# Fitting a minibinder to a strand edge and helix on SecB

This site on the protein-export protein SecB poses a mixed chemical problem. An exposed strand offers backbone hydrogen bonds, while a neighbouring helix presents greasy, polar and charged side chains. A binder has to suit both surfaces at once.

Target sequence: MADDQNAQSENNEGGAAPQTPPQTPAEPPYQIIMQYVKDFSFENPGAPGIFTSGAAPQTAINLDVTSQPLGGRDIEVTLKIDAQAAVDGKAVYILELAYSAVVRVGNVPKEALNALVLVEVPRMLFPFAREIVSSTTRNGGYSSLLLAPFDFVQLYRRHMEQAQKAGGDAAVAQPEAADTAQA

Starting binder, 73 residues: QVDDVEVTPVDDDGDDAEVVLLDAEQDGNTLIMLLLVVDDDGEARYYTFILDINDDGEFVFDFLGVRIRYRRQ

Modelled complex:
Amino acid sequence: MADDQNAQSENNEGGAAPQTPPQTPAEPPYQIIMQYVKDFSFENPGAPGIFTSGAAPQTAINLDVTSQPLGGRDIEVTLKIDAQAAVDGKAVYILELAYSAVVRVGNVPKEALNALVLVEVPRMLFPFAREIVSSTTRNGGYSSLLLAPFDFVQLYRRHMEQAQKAGGDAAVAQPEAADTAQA
Amino acid sequence: QVDDVEVTPVDDDGDDAEVVLLDAEQDGNTLIMLLLVVDDDGEARYYTFILDINDDGEFVFDFLGVRIRYRRQ
């Protein structure tokens, strides 16, 4: 150690010991600083008539991931879910959920940052959003809408492929260079 | 790879609006679609729709300004 870390610099003898100060755990590639419902609405125009109709609604879900730099190493990552159930083309309920986390990013390459923001964080948030969707639709008087496990890796690959063909517009928000530039 | 799926803008005078199906995958009774939607102002958005395929294997409905028509092959 004496040599290198050199660090310092010099080429030298490979006998360097680990550096002091005391070993701290390596910084993780990211930390979830907080998570929260950012925005939420539920409308139930089918009630109460739908409950006596015997109809089974057709459901549709939209899932999206967005991000916004917050300064420093911090990014807000949002999992957005839109859900609609309809009978004969008329909505019986509409649900909109934005579920977010503030993520503090370690020193990672840009490629790893995109996967972190578009795959890892959304995957971690998904069970919380899934539970909110399930409980909300149940409290709306319907059979719970339980989102199936979702393959964010496959979604990420598809978005990146489409972005390449469309000129690369799907770039993830980057942390500001001054603070986590090294990241 | 998927059954017959068409997407169009919901009829609203939206000759200026555009919906493009970029990719679709069927996993059992679940249809997953990647869409590009361009509104009247030229703002483009990507959507990922996840839909349940019913027992009849056929449906038409509107979601987020997109009309979806599906028929099982």
């Amino acid at each position: 150690m004496a040599d290198d870390q050199n660090a310092q610099s010099e080429n030298n003898e490979g006998g360097a010991a680990p550096q002091t100060p005391p070993q701290t755990p390596a910084e993780p590639p990211y930390q979830i600083i907080m998570q929260y419902v950012k925005d939420f609405s539920f409308e139930n125009p089918g009630a109460p008539g739908i409950f006596t109709s015997g109809a089974a609604p057709q459901t549709a879900i939209n899932l999206d991931v967005t991000s916004q730099p917050l300064g420093g190493r911090d990014i807000e990552v949002t999992l957005k879910i839109d859900a609609q159930a309809a009978v004969d083309g008329k909505a019986v309920y509409i649900l909109e959920l934005a579920y977010s986390a503030v993520v503090r990013v370690g020193n990672v390459p840009k490629e790893a940052l995109n996967a972190l923001v578009l795959v890892e964080v959304p995957r971690m948030l998904f069970p919380f959003a899934r539970e909110i969707v399930s409980s909300t639709t149940r409290n709306g008087g319907y059979s719970s809408l339980l989102l199936a496990p979702f393959d964010f890796v496959q979604l990420y690959r598809r978005h990146m492929e489409q972005a390449q063909k469309a000129g690369g517009d799907a770039a993830v928000a980057q942390p500001e260079a001054a603070d986590t530039a090294q990241a | 790879q998927v059954d017959d799926v068409e997407v169009t803008p919901v009829d609203d005078d939206g000759d200026d609006a555009e919906v493009v199906l970029l990719d679709a995958e069927q996993d059992g009774n679940t249809l997953i679609m990647l869409l590009l939607v361009v509104d009247d102002d030229g703002e483009a958005r990507y959507y990922t729709f996840i839909l349940d395929i019913n027992d009849d294997g056929e449906f038409v409905f509107d979601f987020l300004g997109v009309r979806i028509r599906y028929r099982r092959q």

Every structure and binding outcome here is a prediction from a modelled interface, not a measurement. Swaps always refer to the binder, and each variant is built on and compared with the working design, the best so far.

## The paired strand and its flanks

Q: Does E25D/T48G help, hurt or make no difference?

A: It is predicted to hurt. The binder's Glu25 hydrogen-bonds to SecB's Gln154 and forms a salt bridge with its Arg158, whereas the shorter aspartate holds neither. Gly48 keeps the backbone bonds to the target strand but loses threonine's packing against SecB's Phe150 and Leu155. Either loss could matter.

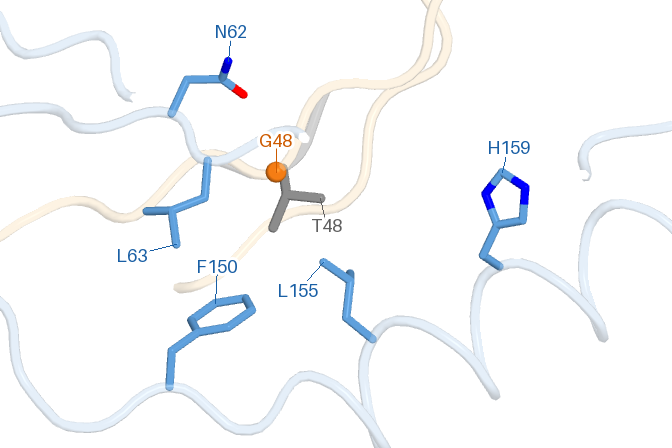
T48G beside SecB's Asn62, Leu63, Phe150 and Leu155, with the old side chain gray, the new one orange and target residues blue. Only one of the repeated predictions is pictured each time, with dashes for its possible hydrogen bonds; the text counts only contacts that most of the models share.

Q: What should Y46Q/L51E/F61W do to target engagement?

A: Predicted engagement is far weaker, and the model finds no reliable pose. The binder's Leu51 and Phe61 both lie against SecB's Ala60, while its Tyr46 only grazes the target. Charge or extra bulk may disturb that small nonpolar patch, but the three swaps cannot be separated.

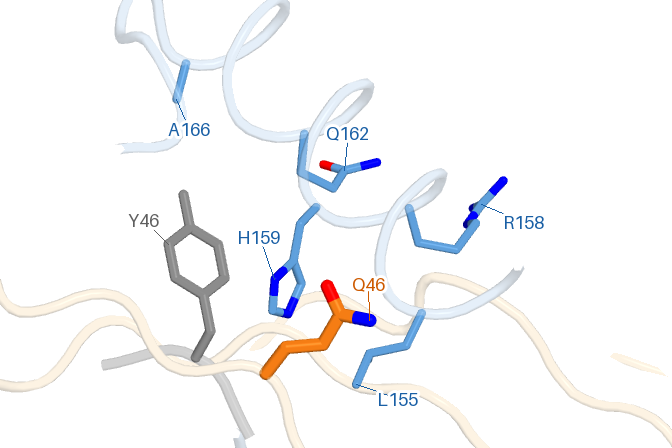
Y46Q with SecB's Arg158, His159 and Gln162.

Q: How is binding affected by I50P/N54S/F59Q?

A: Very negatively in the model, which cannot place the binder with confidence. The binder's Ile50 pairs its backbone with SecB's Ile61 and leans on the target's Phe150. Proline lacks an amide hydrogen and distorts strands, making it a likely culprit, though the variant also removes the ring that rests on SecB's Gln58.

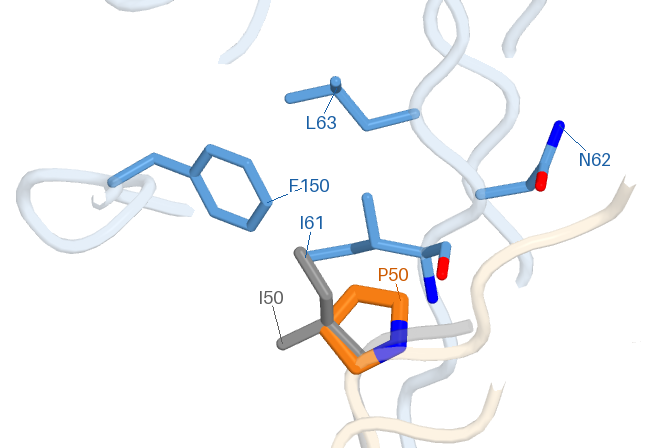
I50P, overlaid on the earlier pose, with SecB's Ile61 and Phe150.

Q: Does T48Y/N54Q strengthen binding?

A: No, predicted binding stays about the same. The binder's Tyr48 repeats threonine's backbone bonds and its packing on SecB's Phe150 and Leu155, so there seems to be room for a ring. Its Gln54 settles against SecB's Gln58 without evident benefit. The starting binder remains the working design.

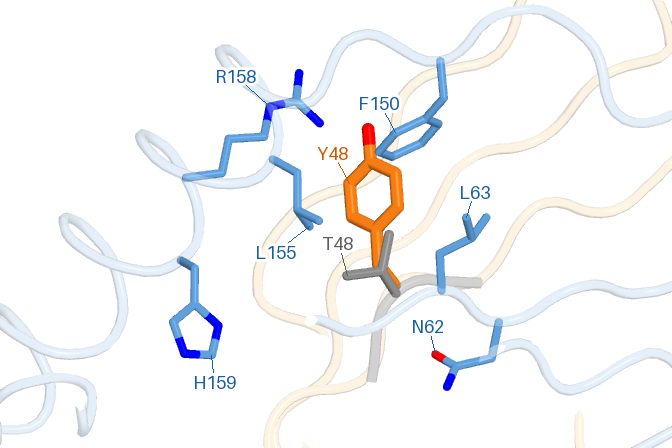
T48Y among SecB's Asn62, Leu63, Phe150 and Leu155.

## The helix face

Q: Is L22Y helpful, harmful or neutral?

A: Neutral, by prediction. The binder's Tyr22 touches SecB's Gln162 as leucine does and adds a hydrogen bond to the target's His159. That bond may merely replace one with water. Leucine stays.

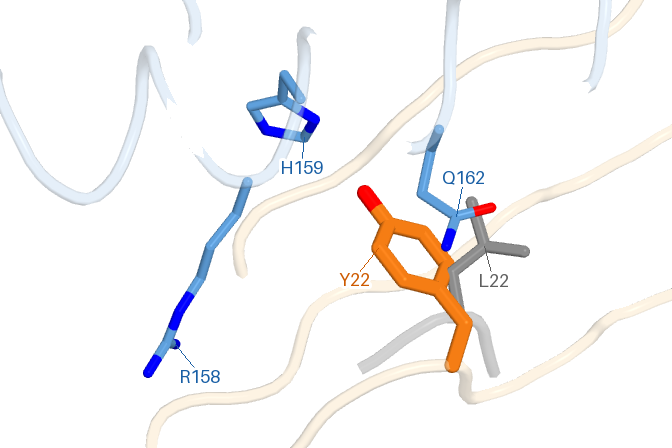
L22Y near SecB's His159 and Gln162.

Q: What consequence is expected from L34F?

A: Probably stronger engagement. The binder's Leu34 rests on SecB's Arg158, and phenylalanine extends the contact to the target's Gln154. A flat ring plausibly covers these long polar side chains better. L34F joins the working design.

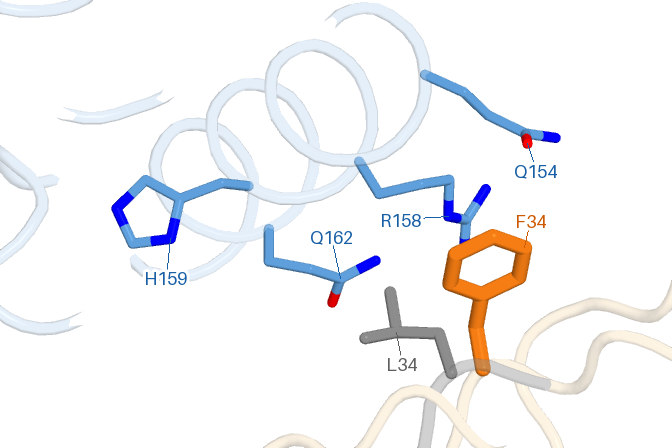
L34F facing SecB's Gln154 and Arg158.

Q: How does binding respond to D23Q/F49M?

A: It is predicted to fall sharply. The binder's Asp23 makes a salt bridge with SecB's Arg158, which neutral glutamine reduces to a hydrogen bond. Met49 hardly reaches the target's Asn62, where the phenylalanine sits snugly. Both swaps give something up, and their shares are unknown.

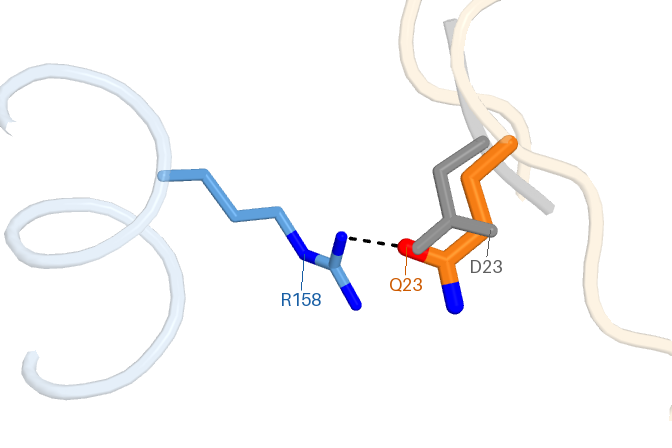
D23Q beside SecB's Arg158.

Q: Does F34M tighten the binder's hold?

A: No, modelled binding gets weaker. Methionine still meets SecB's Arg158 but trades the target's Gln154 for His159. Since leucine also does less well here, the broad, rigid ring seems to matter more than greasiness alone.

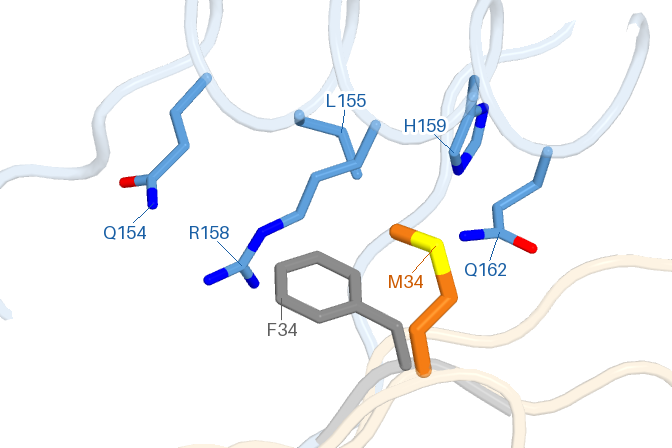
F34M with SecB's Gln154, Arg158 and His159.

## Side chains over the sheet and helix

Q: Does L64N help, hurt or change nothing?

A: It hurts badly in the prediction. The binder's Leu64 lies across SecB's Asn62 and Asp82, which asparagine only brushes. Although those neighbours are polar, they appear to favour nonpolar cover over a similarly sized amide.

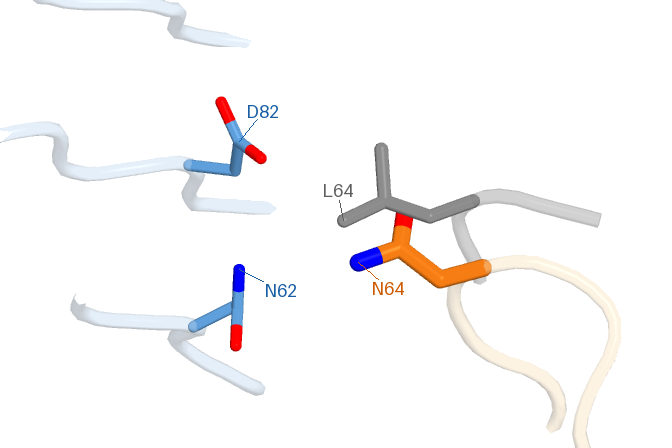
L64N above SecB's Asn62 and Asp82.

Q: What is the likely effect of F34E/F49H on engagement?

A: Probably weaker engagement. The binder's Glu34 touches SecB's Arg158 without forming a salt bridge, and both it and the binder's Glu25 lose an interaction with the target's Gln154. His49 keeps its contact with SecB's Asn62 and adds a hydrogen bond. Removing the ring at 34 is a plausible cause, though not an isolated one.

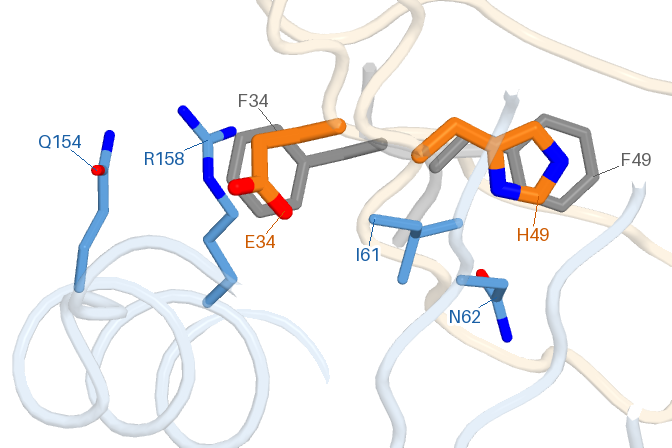
F34E/F49H with SecB's Asn62, Gln154 and Arg158.

Q: How does F61A/F63E affect binding?

A: Very negatively, with no dependable complex predicted. Together, these two binder rings cover a wide patch of SecB's sheet, including Ala60, Asp82, Gln84 and Ala86. Alanine strips away cover, and glutamate would put negative charge near the target's Asp82. Both may contribute.

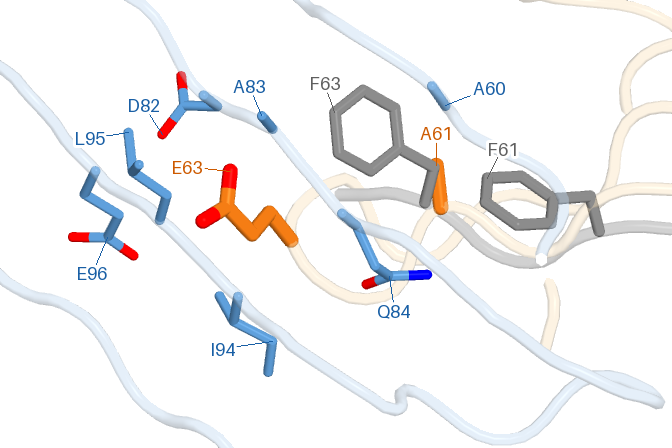
F61A/F63E, overlaid on the earlier pose, near SecB's Ala60, Asp82 and Gln84.

Q: Does D23Y/T48Y/F61M make binding stronger?

A: No, predicted binding is far weaker and the pose uncertain. Tyrosine at binder position 23 cannot keep the salt bridge to SecB's Arg158, and methionine at 61 replaces a ring on the target sheet. T48Y is tolerated in an earlier variant, so the lost acid is a reasonable, unproven suspect.

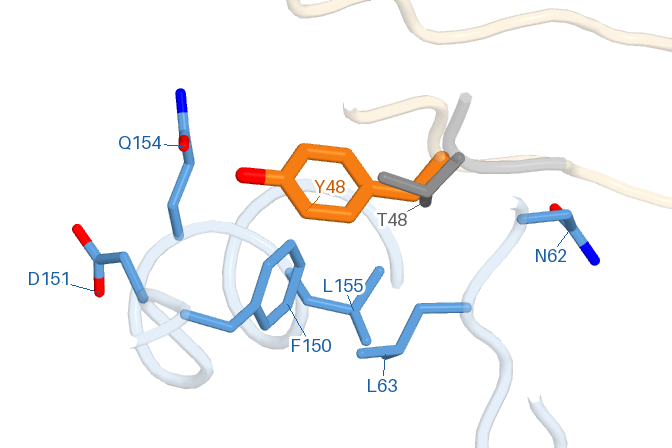
T48Y, overlaid on the earlier pose, with SecB's Leu63, Phe150 and Leu155.

Q: Is F49M/I50L/F59L a help, a harm or neither?

A: A large predicted harm, with no convincing docked arrangement. The original binder residues rest on SecB's Asn62, Phe150 and Gln58, respectively. All the replacements are hydrophobic, so shape probably matters: two rings disappear, and leucine suits a strand less well than isoleucine does.

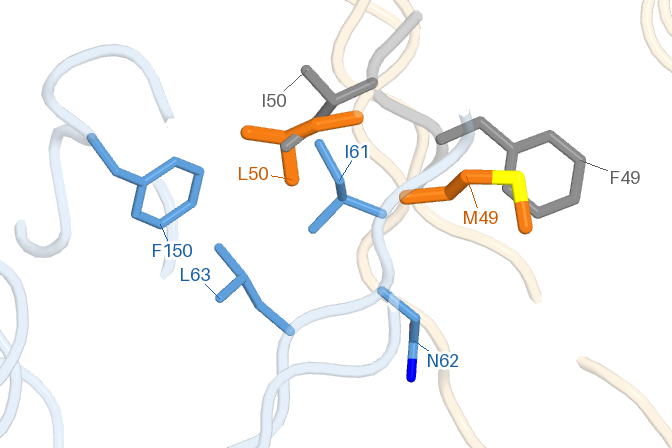
F49M/I50L beside SecB's Ile61, Asn62 and Phe150.

Q: What should follow from D23E/F61M/D62N?

A: Probably stronger engagement. The binder's Glu23 preserves the salt bridge to SecB's Arg158. Met61 keeps most of the ring's contacts, exchanging the target's Gln58 for Thr59, and the binder's Asn62 retains a backbone bond to SecB's Gln84. The binder's Phe34 slips off the target's Gln154. These contacts do not explain the gain, but they show that methionine can serve at 61. All three swaps carry forward.

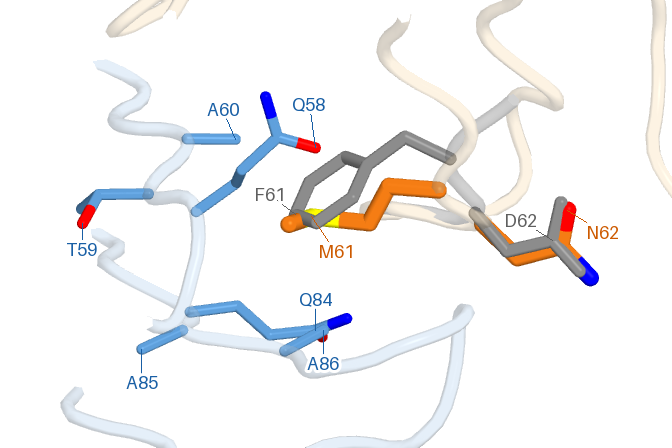
F61M/D62N over SecB's Thr59, Ala60, Gln84 and Ala86.

## Along the strand edge and helix rim

Q: How is binding changed by I32E/D52S?

A: Positively, the model predicts. The binder's Ile32 has no lasting target contact, whereas glutamate adds a salt bridge to SecB's Arg158. Ser52 keeps its backbone pairing with the target's Thr59 and adds hydrogen bonds to that residue's backbone and side chain. The binder's Phe34 and Tyr46 also gain contact with SecB's His159. Either swap could be responsible, and both enter the working design.

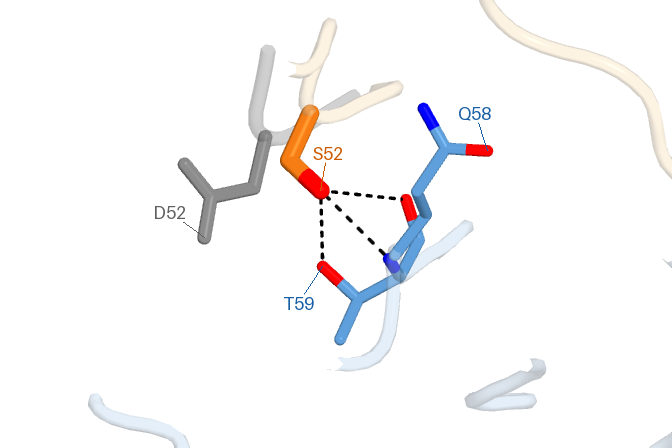
D52S next to SecB's Gln58 and Thr59.

Q: Does I50F improve binding?

A: No, computed binding weakens. Phenylalanine keeps the backbone pairing with SecB's Ile61 and the contact with its Phe150. Elsewhere, though, the binder's Glu25 loses its bonds to the target's Gln154 and Arg158, and its Glu58 lets go of the target's Gln58. The larger side chain may nudge the binder out of position.

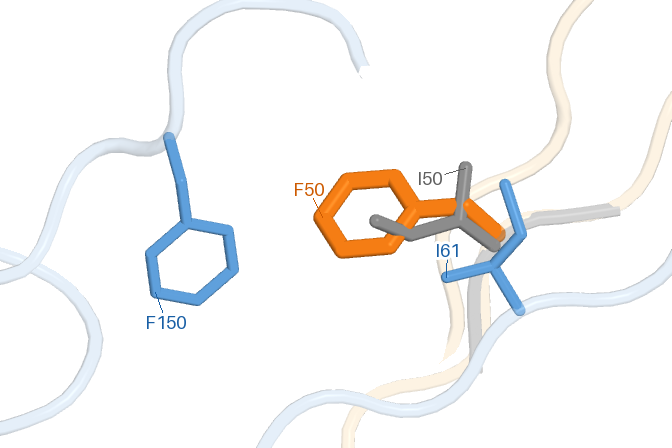
I50F against SecB's Ile61 and Phe150.

Q: Does Y46K/N54M help, hurt or leave things level?

A: It is predicted to hurt greatly, leaving no trustworthy pose. In the working design, the binder's Tyr46 lies against SecB's His159 and Gln162, and its Asn54 against the target's Gln58. Lysine removes a ring and brings positive charge towards an arginine-bearing helix, though the methionine may share the blame.

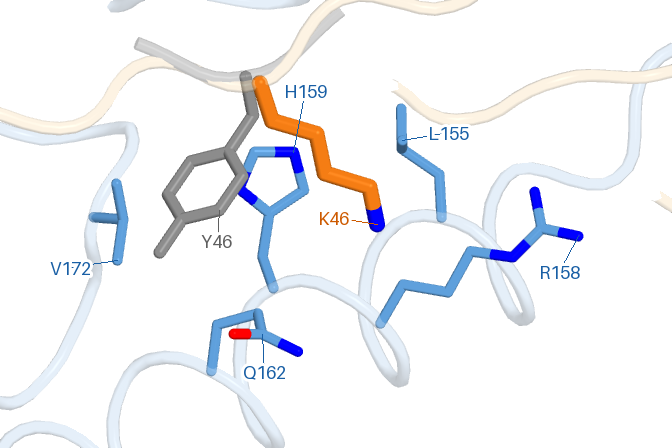
Y46K, overlaid on the earlier pose, near SecB's Arg158, His159 and Gln162.

## What SecB asks of a binder

The best design carries D23E/I32E/L34F/D52S/F61M/D62N. It has a confidently modelled interface and is predicted to bind far better than the start.

Final sequence: QVDDVEVTPVDDDGDDAEVVLLEAEQDGNTLEMFLLVVDDDGEARYYTFILSINDDGEFVMNFLGVRIRYRRQ

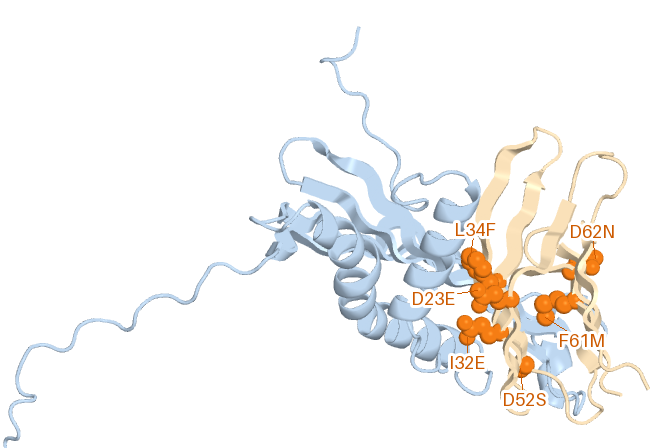
The final complex, with SecB pale blue, the binder pale orange and side chains that differ from the start as orange spheres.

The predictions favour an intact binder strand at positions 48, 50 and 52, paired with SecB's strand from Thr59 to Leu63. Threonine, or apparently tyrosine, suits 48, and isoleucine fits best of those tried at 50, both reaching the target's Phe150. Serine at 52 offers extra hydrogen bonds.

Against the helix, they favour glutamates at binder positions 23, 25 and 32 around SecB's Arg158, with Glu23 also reaching the target's Arg157 despite sitting near its like-charged Glu161. Aromatic rings at binder positions 34 and 46 cover the target's His159 and Gln162.

Over the sheet, they favour nonpolar cover from the binder's Phe49, Leu51, Phe59, Met61, Phe63 and Leu64, even where the target is polar.

The clearest swaps to avoid, each predicted to weaken binding on its own, are methionine at binder position 34, phenylalanine at 50 and asparagine at 64. Combined swaps also caution against proline in the paired strand, removing or shortening the acids near SecB's Arg158, and putting charge into the nonpolar cover.